The surface this nanobody covers, on an antitoxin from Eubacteriales, is mostly loop: an extended stretch of mixed charged, polar and hydrophobic residues, together with a short turn and parts of neighbouring helices.

The target sequence is: MGYFDEKFHKREKKYRRNYEIDDSLYVRLEQLSTVYDATITDLVNASLEHLIESEKISLYKKADNDFSVTHTLLIRESNLAGLEELKAKYGVSIYKLVNIAIRNALDES

The starting nanobody is: QVQLVESGGGSVQAGGSLRLSCAASGRTFSIAQMAWFRQAPGKERENVAVINWRDGDTYYAESVKGRFTISRDNAKNTVYLQMNSLKPEDTAVYYCAAAGEDYFIQLYPGGYPYWGQGTQVTVSS

This is the structural model for those sequences.
């Protein structure tokens, strides 16, 4: 363990991911980004962490007039691992898990 | 208040079939979805299949897709699980569950306030 390891905590690694997010949810995230002074990336990482901890996999149907747009986000390594575990456990795609996580967090706030 | 009673469990050889039934009684008008879960000894209770009570939409765990079919009979307030091509790893207590939320399909046990007492399914190799 090096000198700096004893003095400081290393930042968790983050990786670029391109996630499709339902636009109706993304608009709500943008509104909260100004309320909490938090980036979209921060809100998504918090949402993913919450889903991974709770495992509240609540499938919903997207509204007929909704659409998904791809967004590039920096995702914490622990959240990437947790998403893969949920996908394996529940058989739910990463796309659905990301959007479920966002919706759960928005409905609970 | 909703009461759920499972039936149809039993023992079968691998490759065989069973049909589980779950009869709902009480305030059944409040039911929006019904599900089957299962629990093997020493394992967590896991979702098997879900059916939306209103439109009949379904969801299946990957481990049972193509082998199990969930269906309903609204006149009898009854849900069925047809289990074909059974494997020893399907051995578990099978539970029926019901919830009032109609726009979310719940895959986790905590999403269901009403549960049956369970029925044992044993699949011999």
């Amino acid at each position: 363990m090096g000198y700096f390891d004893e003095k400081f905590h290393k930042r968790e690694k983050k990786y670029r991911r391109n996630y499709e997010i339902d636009d109706s949810l993304y608009v709500r995230l943008e509104q909260l980004s100004t309320v909490y002074d938090a980036t979209i990336t921060d809100l998504v990482n918090a949402s993913l962490e919450h889903l991974i901890e709770s495992e509240k996999i609540s499938l919903y149907k997207k509204a007929d007039n909704d659409f998904s747009v791809t967004h590039t986000l920096l995702i914490r390594e622990s959240n990437l691992a947790g998403l893969e575990e949920l996908k394996a456990k529940y058989g739910v795609s990463i796309y659905k898990l990301v959007n479920i996580a966002i919706r759960n967090a928005l409905d609970e706030s | 208040q909703v009461q759920l009673v499972e039936s149809g469990g039993g023992s079968v050889q691998a490759g065989g079939s069973l049909r589980l039934s779950c009869a709902a009684s009480g305030r059944t008008f409040s039911i929006a979805q019904m599900a089957w879960f299962r629990q093997a000894p020493g394992k967590e209770r896991e979702n098997v299949a879900v059916i939306n009570w209103r439109d009949g939409d379904t969801y299946y765990a990957e481990s049972v897709k193509g082998r199990f079919t969930i269906s309903r009979d609204n006149a009898k307030n009854t849900v069925y699980l047809q289990m074909n091509s059974l494997k020893p790893e399907d051995t578990a207590v099978y539970y029926c569950a019901a919830a009032g939320e109609d726009y979310f399909i719940q895959l986790y046990p905590g999403g269901y306030p009403y549960w049956g007492q369970g029925t044992q399914v044993t699949v011999s190799s």

Every structure and binding outcome described here comes from computation, not measurement. Residues are numbered sequentially along each chain, not by an antibody numbering scheme. On the target, the long stretch runs from Glu55 to Lys61, the turn holds Gly91 and Val92, and Tyr90 and Arg103 lie in helices.

Each round mutates the incumbent, the best design so far, and is judged against it. Mutations are always in the binder.

## Round 1: Leu107 and Tyr108

Leu107→Val shortens a hydrophobic side chain in CDR3, and Tyr108→Glu replaces the neighbouring ring with an acid. The starting design has no reliable pose on the target, so neither old residue has known contacts. True or false: this pair is predicted to strengthen binding.

False; predicted binding gets weaker. The variant has no reliable pose either. Losing hydrophobic surface may be the cost, but the two mutations cannot be judged separately.

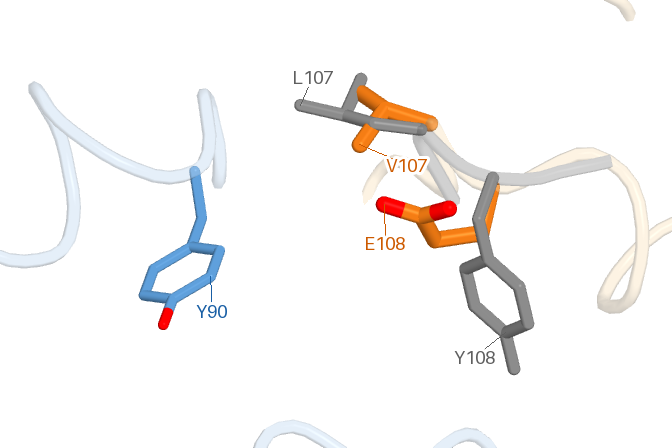
Leu107→Val and Tyr108→Glu near target Tyr90, with the old binder laid onto the new pose; old side chains are gray, new ones orange and target residues blue. Throughout, dashed lines are the polar contacts of just the one model drawn; only those that persist from model to model count as bonds in the text.

## Round 2: Tyr108

Tyr108→Phe keeps the ring and removes only the hydroxyl from a residue whose partners are still undefined. Which direction does the predicted affinity move?

Downward. The hydroxyl may be useful, but the model again fails to place the binder with confidence, so no contact explains the drop.

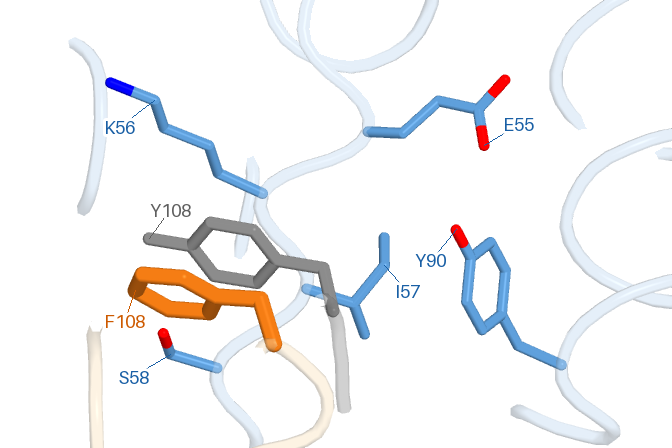
Tyr108→Phe with target Glu55, Lys56, Ile57, Ser58 and Tyr90.

## Round 3: Tyr103 and Ile105

Tyr103→Arg puts a positive charge into CDR3, while Ile105→Met trades a branched side chain for a flexible, unbranched one. Neither old residue has an established contact. Is this variant predicted to bind the target more tightly than the incumbent?

Yes, it is, and it becomes the new incumbent. A definite pose now emerges. Binder Met105 packs against target Leu59, and their backbones share a hydrogen bond. Binder Arg103 only grazes target Leu59, Tyr60 and Lys61. Methionine may mould well to the leucine, though neither mutation is tested alone and the credit belongs to the pair.

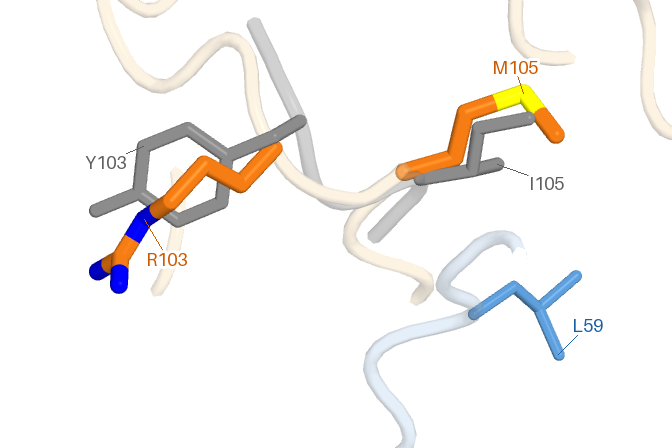
Ile105→Met and Tyr103→Arg with target Leu59.

## Round 4: Asp57

Binder Asp57, in CDR2, forms a salt bridge with target Lys61. Asp57→Glu lengthens the acid by one carbon. What would you expect this to do to the strength of binding, if anything?

Probably nothing; the prediction is about the same, and the incumbent stays. Glu57 keeps the salt bridge, presumably because the flexible lysine can meet an acid of either length. Elsewhere, binder Arg103 now lies close to the target's own Arg103, a meeting of like charges.

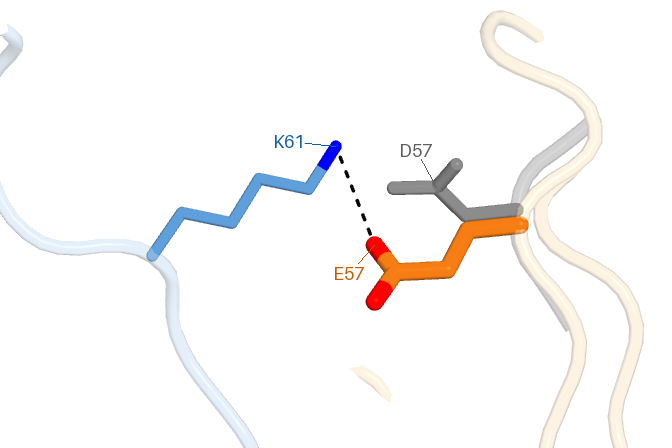
Asp57→Glu with target Lys61.

## Round 5: Gln106

Binder Gln106, in CDR3, only brushes target Ile57 and Ser58. Gln106→Asp makes it shorter and negatively charged. What is the predicted effect on binding?

Positive, and the mutation is carried forward. Asp106 forms a hydrogen bond with target Ser58. A short carboxylate is a good acceptor and has little flexibility to lose on binding, which may be why it turns a glancing contact into a specific one.

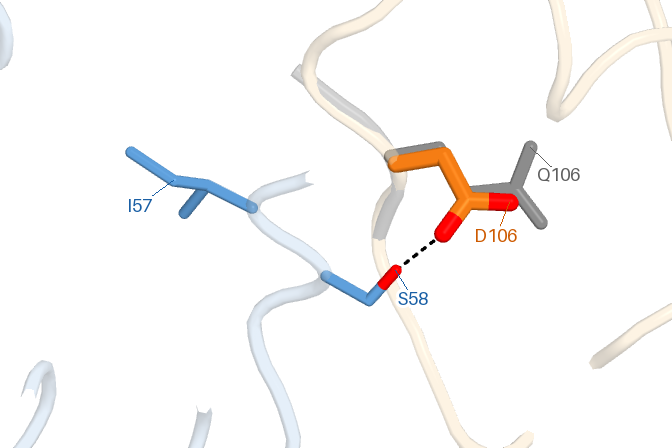
Gln106→Asp with target Ile57 and Ser58.

## Round 6: Tyr108

In the incumbent, binder Tyr108 lies against target Lys56 and Ile57. Tyr108→Thr keeps a hydroxyl but gives up the ring. Does it improve predicted recognition of the target?

No, predicted recognition worsens sharply, and the binder loses its defined pose. Threonine is probably too short to cover the isoleucine and the hydrocarbon stem of the lysine. Since phenylalanine also falls short in round 2, the position seems to want the whole tyrosine.

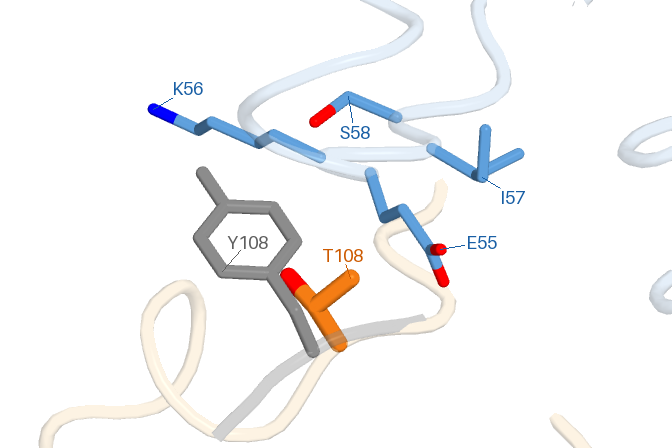
Tyr108→Thr with target Glu55, Lys56, Ile57 and Ser58.

## Round 7: Tyr59

Binder Tyr59, in CDR2, packs against target Leu59 and hydrogen-bonds to the backbone of target Tyr90. Tyr59→Glu puts an acid in its place. True or false: this is predicted to strengthen binding.

False; predicted binding gets much weaker, and no dependable pose remains. The tyrosine links two separate parts of the target. Glutamate probably replaces neither interaction, and it would bring a charge up against a hydrophobic leucine.

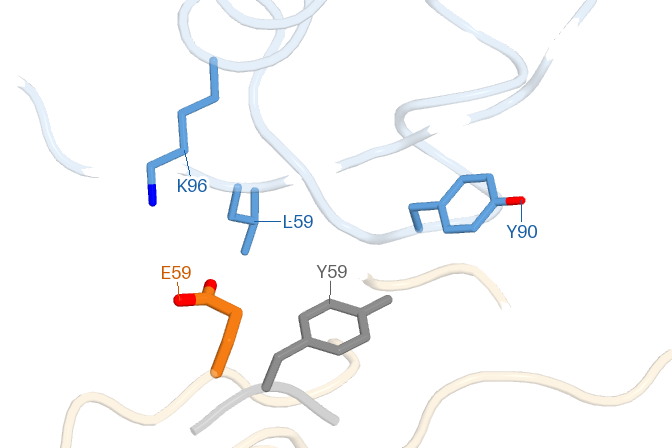
Tyr59→Glu with target Leu59, Tyr90 and Lys96.

## Round 8: Phe104

Binder Phe104, in CDR3, rests on target Ser58, Tyr60 and Arg103. Phe104→Glu exchanges that ring for a negative charge. Which way does the predicted affinity move?

Upward, and this variant takes over as the incumbent. Glu104 forms a salt bridge with target Arg103. The site is fairly polar, so it may suit a polar side chain better than a bulky hydrophobic one. The same kind of swap, aromatic to acid, can thus go either way depending on its surroundings.

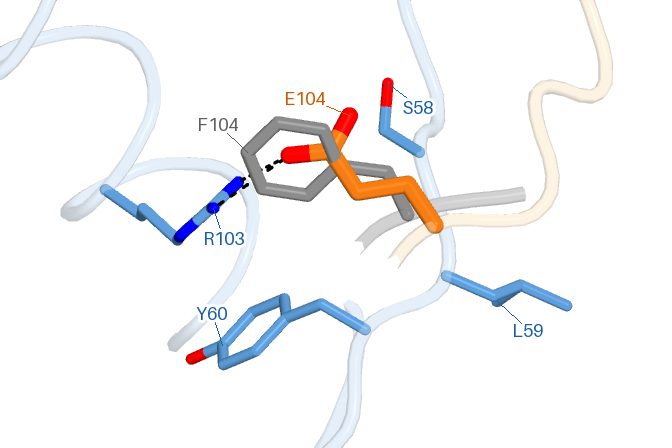
Phe104→Glu with target Ser58, Leu59, Tyr60 and Arg103.

## Round 9: Asn52

Binder Asn52, in CDR2, has no lasting contact with the target. Asn52→Arg introduces a long, positive side chain. Is the variant expected to bind more tightly than the incumbent?

No; predicted binding is far weaker, and the pose becomes uncertain. In this background, arginine may crowd its neighbours in the binder or repel target Lys61, but without a pose both ideas are conjecture.

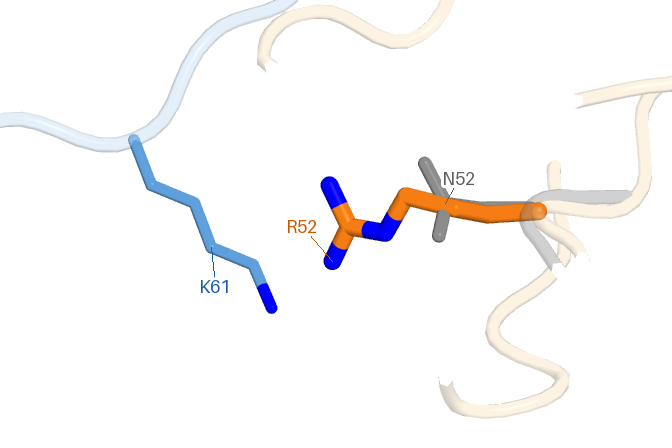
Asn52→Arg near target Lys61, with the variant laid onto the earlier design's pose.

## Round 10: Arg54

Binder Arg54, also in CDR2, makes no steady contact with the target. Arg54→Ser leaves a small, neutral side chain. What would you expect to happen to binding, if anything?

It probably weakens a great deal, according to the prediction, so the incumbent stands. Ser54 has no steady contact either, and the interface does not explain the loss. The arginine may help to shape the binder's own loops.

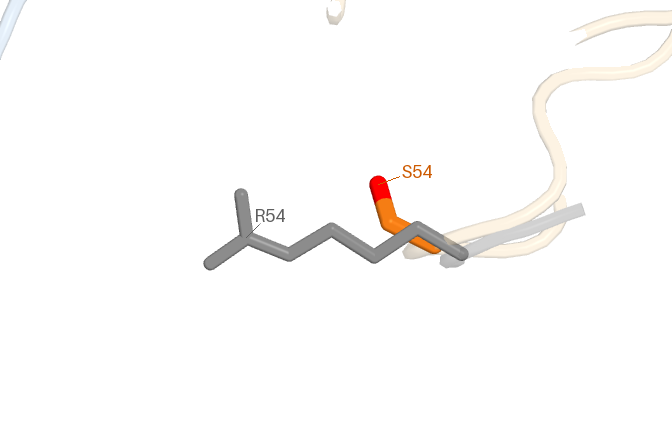
Arg54→Ser, with no target residue close enough to be drawn.

## Round 11: Leu107

Binder Leu107, in CDR3, shares a backbone hydrogen bond with target Ile57 and nestles against target Ile57, Leu59 and Tyr90. Leu107→Phe offers a larger hydrophobic side chain. What is the predicted effect on binding?

Negative, and strongly so. The binder can no longer be placed with confidence. Leucine appears to fit this hydrophobic patch closely, and a rigid ring may push the backbones out of hydrogen-bonding range. The smaller valine brings no gain in round 1 either, although it has a companion mutation there.

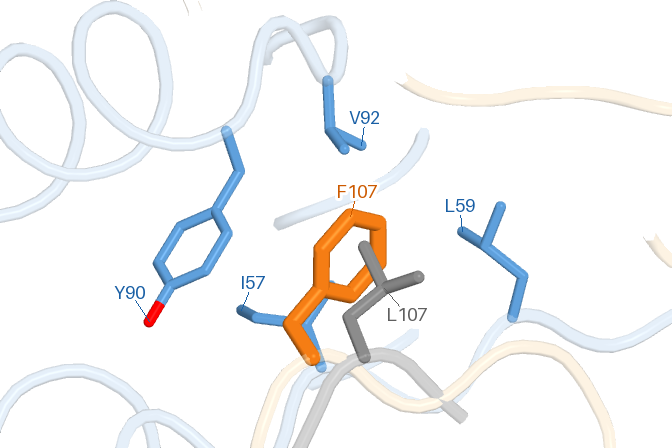
Leu107→Phe with target Ile57, Leu59, Tyr90 and Val92.

## Round 12: Glu104

Binder Glu104 holds the salt bridge with target Arg103. Glu104→Thr substitutes a small, uncharged, polar residue. Does this confer better recognition of the target in the model?

Yes, predicted recognition improves, and Thr104 joins the incumbent. The salt bridge is gone, and the threonine packs against target Ser58. The gain in round 8 may therefore owe as much to removing the ring as to pairing the charges. Threonine's branched side chain also favors an extended backbone, which could help CDR3 lie along the target loop.

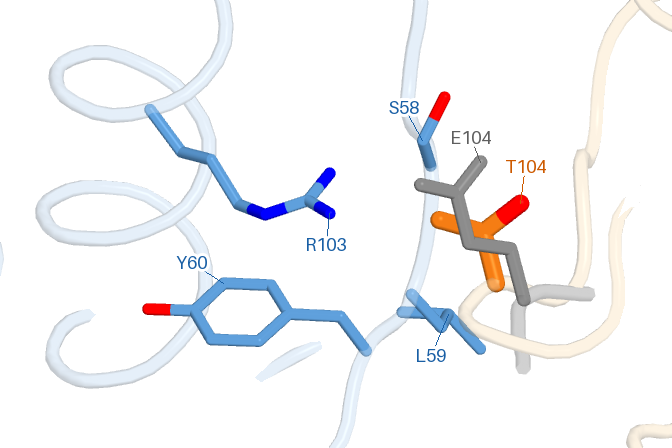
Glu104→Thr with target Ser58, Leu59, Tyr60 and Arg103.

## Round 13: Arg54

Arg54→Ser is now made in the design carrying Thr104, where binder Arg54 still has no steady partner on the target. True or false: in this setting, the mutation is predicted to strengthen binding.

False; predicted binding again gets much weaker. Ser54 stays out of contact, but packing is lost elsewhere: binder Glu62 with target Gly91, binder Thr104 with target Ser58, and binder Met105 with target Leu59. These distant losses suggest that Arg54 supports the interface indirectly.

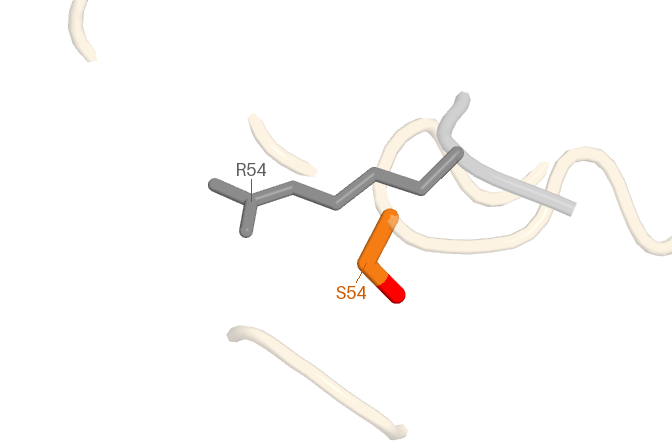
Arg54→Ser in the Thr104 design, with no target residue near enough to be drawn.

## Round 14: Gln33 and Asn52

Gln33→Ala trims a side chain in CDR1, and Asn52→Arg enlarges one in CDR2. Neither old residue touches the target consistently. Where does the predicted affinity go?

Nowhere; it stays about level, and neither mutation is kept. Ala33 makes no steady contact, Arg52 sits near the like charge of target Lys61, and binder Thr104 gains packing against target Leu59. Alanine may make room for the arginine that is so costly in round 9. Position 104 also differs between the two rounds, however, so that rescue is unproven.

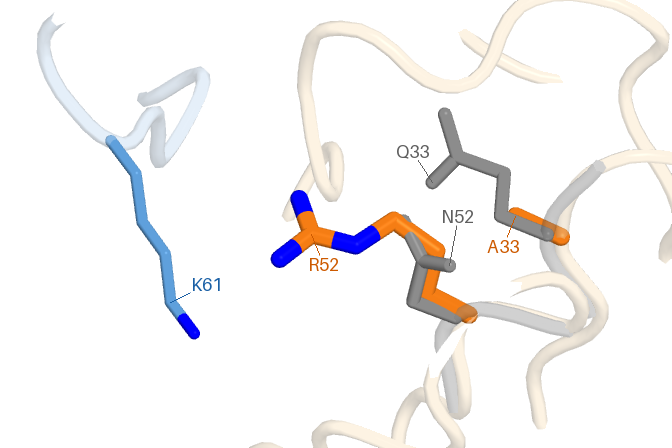
Asn52→Arg and Gln33→Ala with target Lys61.

## Round 15: Tyr59

Binder Tyr59 still lies on target Leu59 and hydrogen-bonds to the backbone of target Tyr90. Tyr59→Val makes it small and purely hydrophobic. Is this variant predicted to bind more tightly than the incumbent?

No; predicted binding is weaker. Val59 still packs against target Leu59 but cannot make the hydrogen bond. Binder Glu62 also loses its packing on target Gly91, as does binder Met105 on target Leu59. The drop is milder than with glutamate in round 7, which suggests that hydrophobic contact does part of the job, while tyrosine's reach and hydroxyl do the rest.

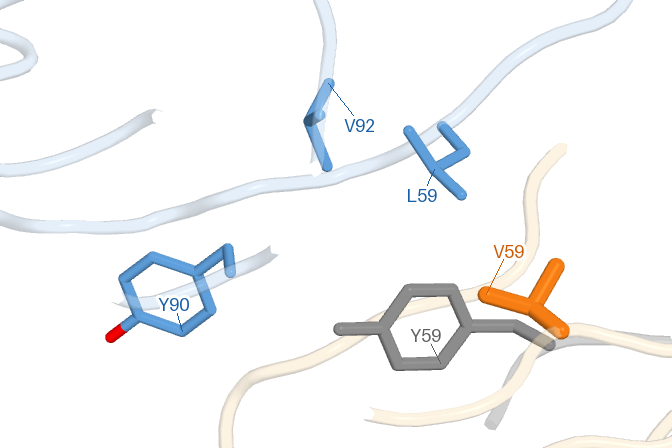
Tyr59→Val with target Leu59, Tyr90 and Val92.

## Round 16: Asn52 and Thr104

Asn52→Arg is paired with Thr104→Phe, which restores the original ring. Binder Asn52 has no steady target contact, and binder Thr104 packs against target Ser58. What would you expect the pair to do to binding, if anything?

Probably weaken it greatly; the prediction falls far below the incumbent. Arg52 again approaches the positive charge of target Lys61, while Phe104 rests on target Ser58, Tyr60 and Arg103. Both residues have fared poorly in earlier comparisons, so either or both could be responsible. Here the ring's broader contact does not bring a better design.

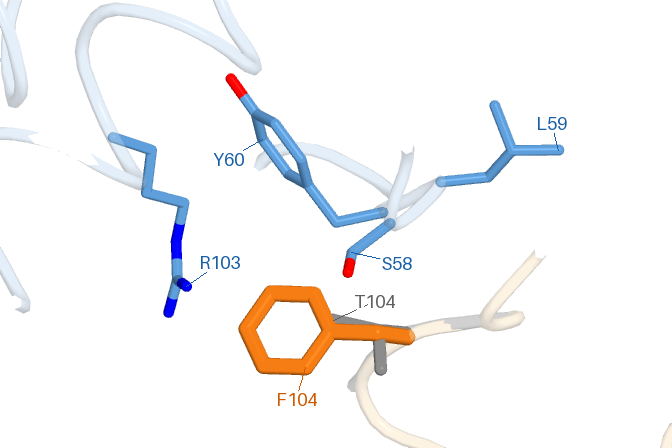
Asn52→Arg and Thr104→Phe with target Ser58, Leu59, Tyr60 and Arg103.

## What this target wants from a binder

The best design overall is the one from round 12: QVQLVESGGGSVQAGGSLRLSCAASGRTFSIAQMAWFRQAPGKERENVAVINWRDGDTYYAESVKGRFTISRDNAKNTVYLQMNSLKPEDTAVYYCAAAGEDRTMDLYPGGYPYWGQGTQVTVSS

It differs from the start by Tyr103→Arg, Phe104→Thr, Ile105→Met and Gln106→Asp, all in CDR3. Its predicted binding is far better than the starting design's, though the modelled interface is only moderately confident.

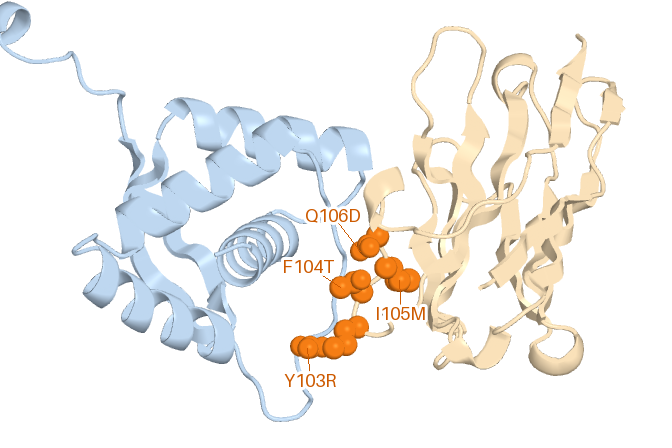
The whole final complex, with the target in pale blue, the binder in pale orange and the side chains that differ from the start as orange spheres.

The predictions favor a CDR3 that runs along the target's long loop, with the backbones of binder Met105 and Leu107 hydrogen-bonded to target Leu59 and Ile57. Those binder positions suit hydrophobic side chains of moderate size. Around target Ser58, the preference is for small polar residues, threonine at binder position 104 and aspartate at 106, while tyrosine at 108 covers target Lys56 and Ile57. Binder Arg103 is less clearly an asset, since it arrives together with Met105 and ends up near the target's Arg103.

Outside CDR3, the predictions favor binder Tyr59 spanning target Leu59 and the backbone of target Tyr90, with framework Glu62 resting on target Gly91. Target Lys61 is met by the binder's Asp55 and Asp57, and glutamate serves about equally well at 57.

The predictions argue against phenylalanine at binder positions 104 and 107, against replacing either Tyr59 or Tyr108, and against arginine at 52, which at best breaks even. They also favor keeping binder Arg54, even though it makes no steady contact with the target.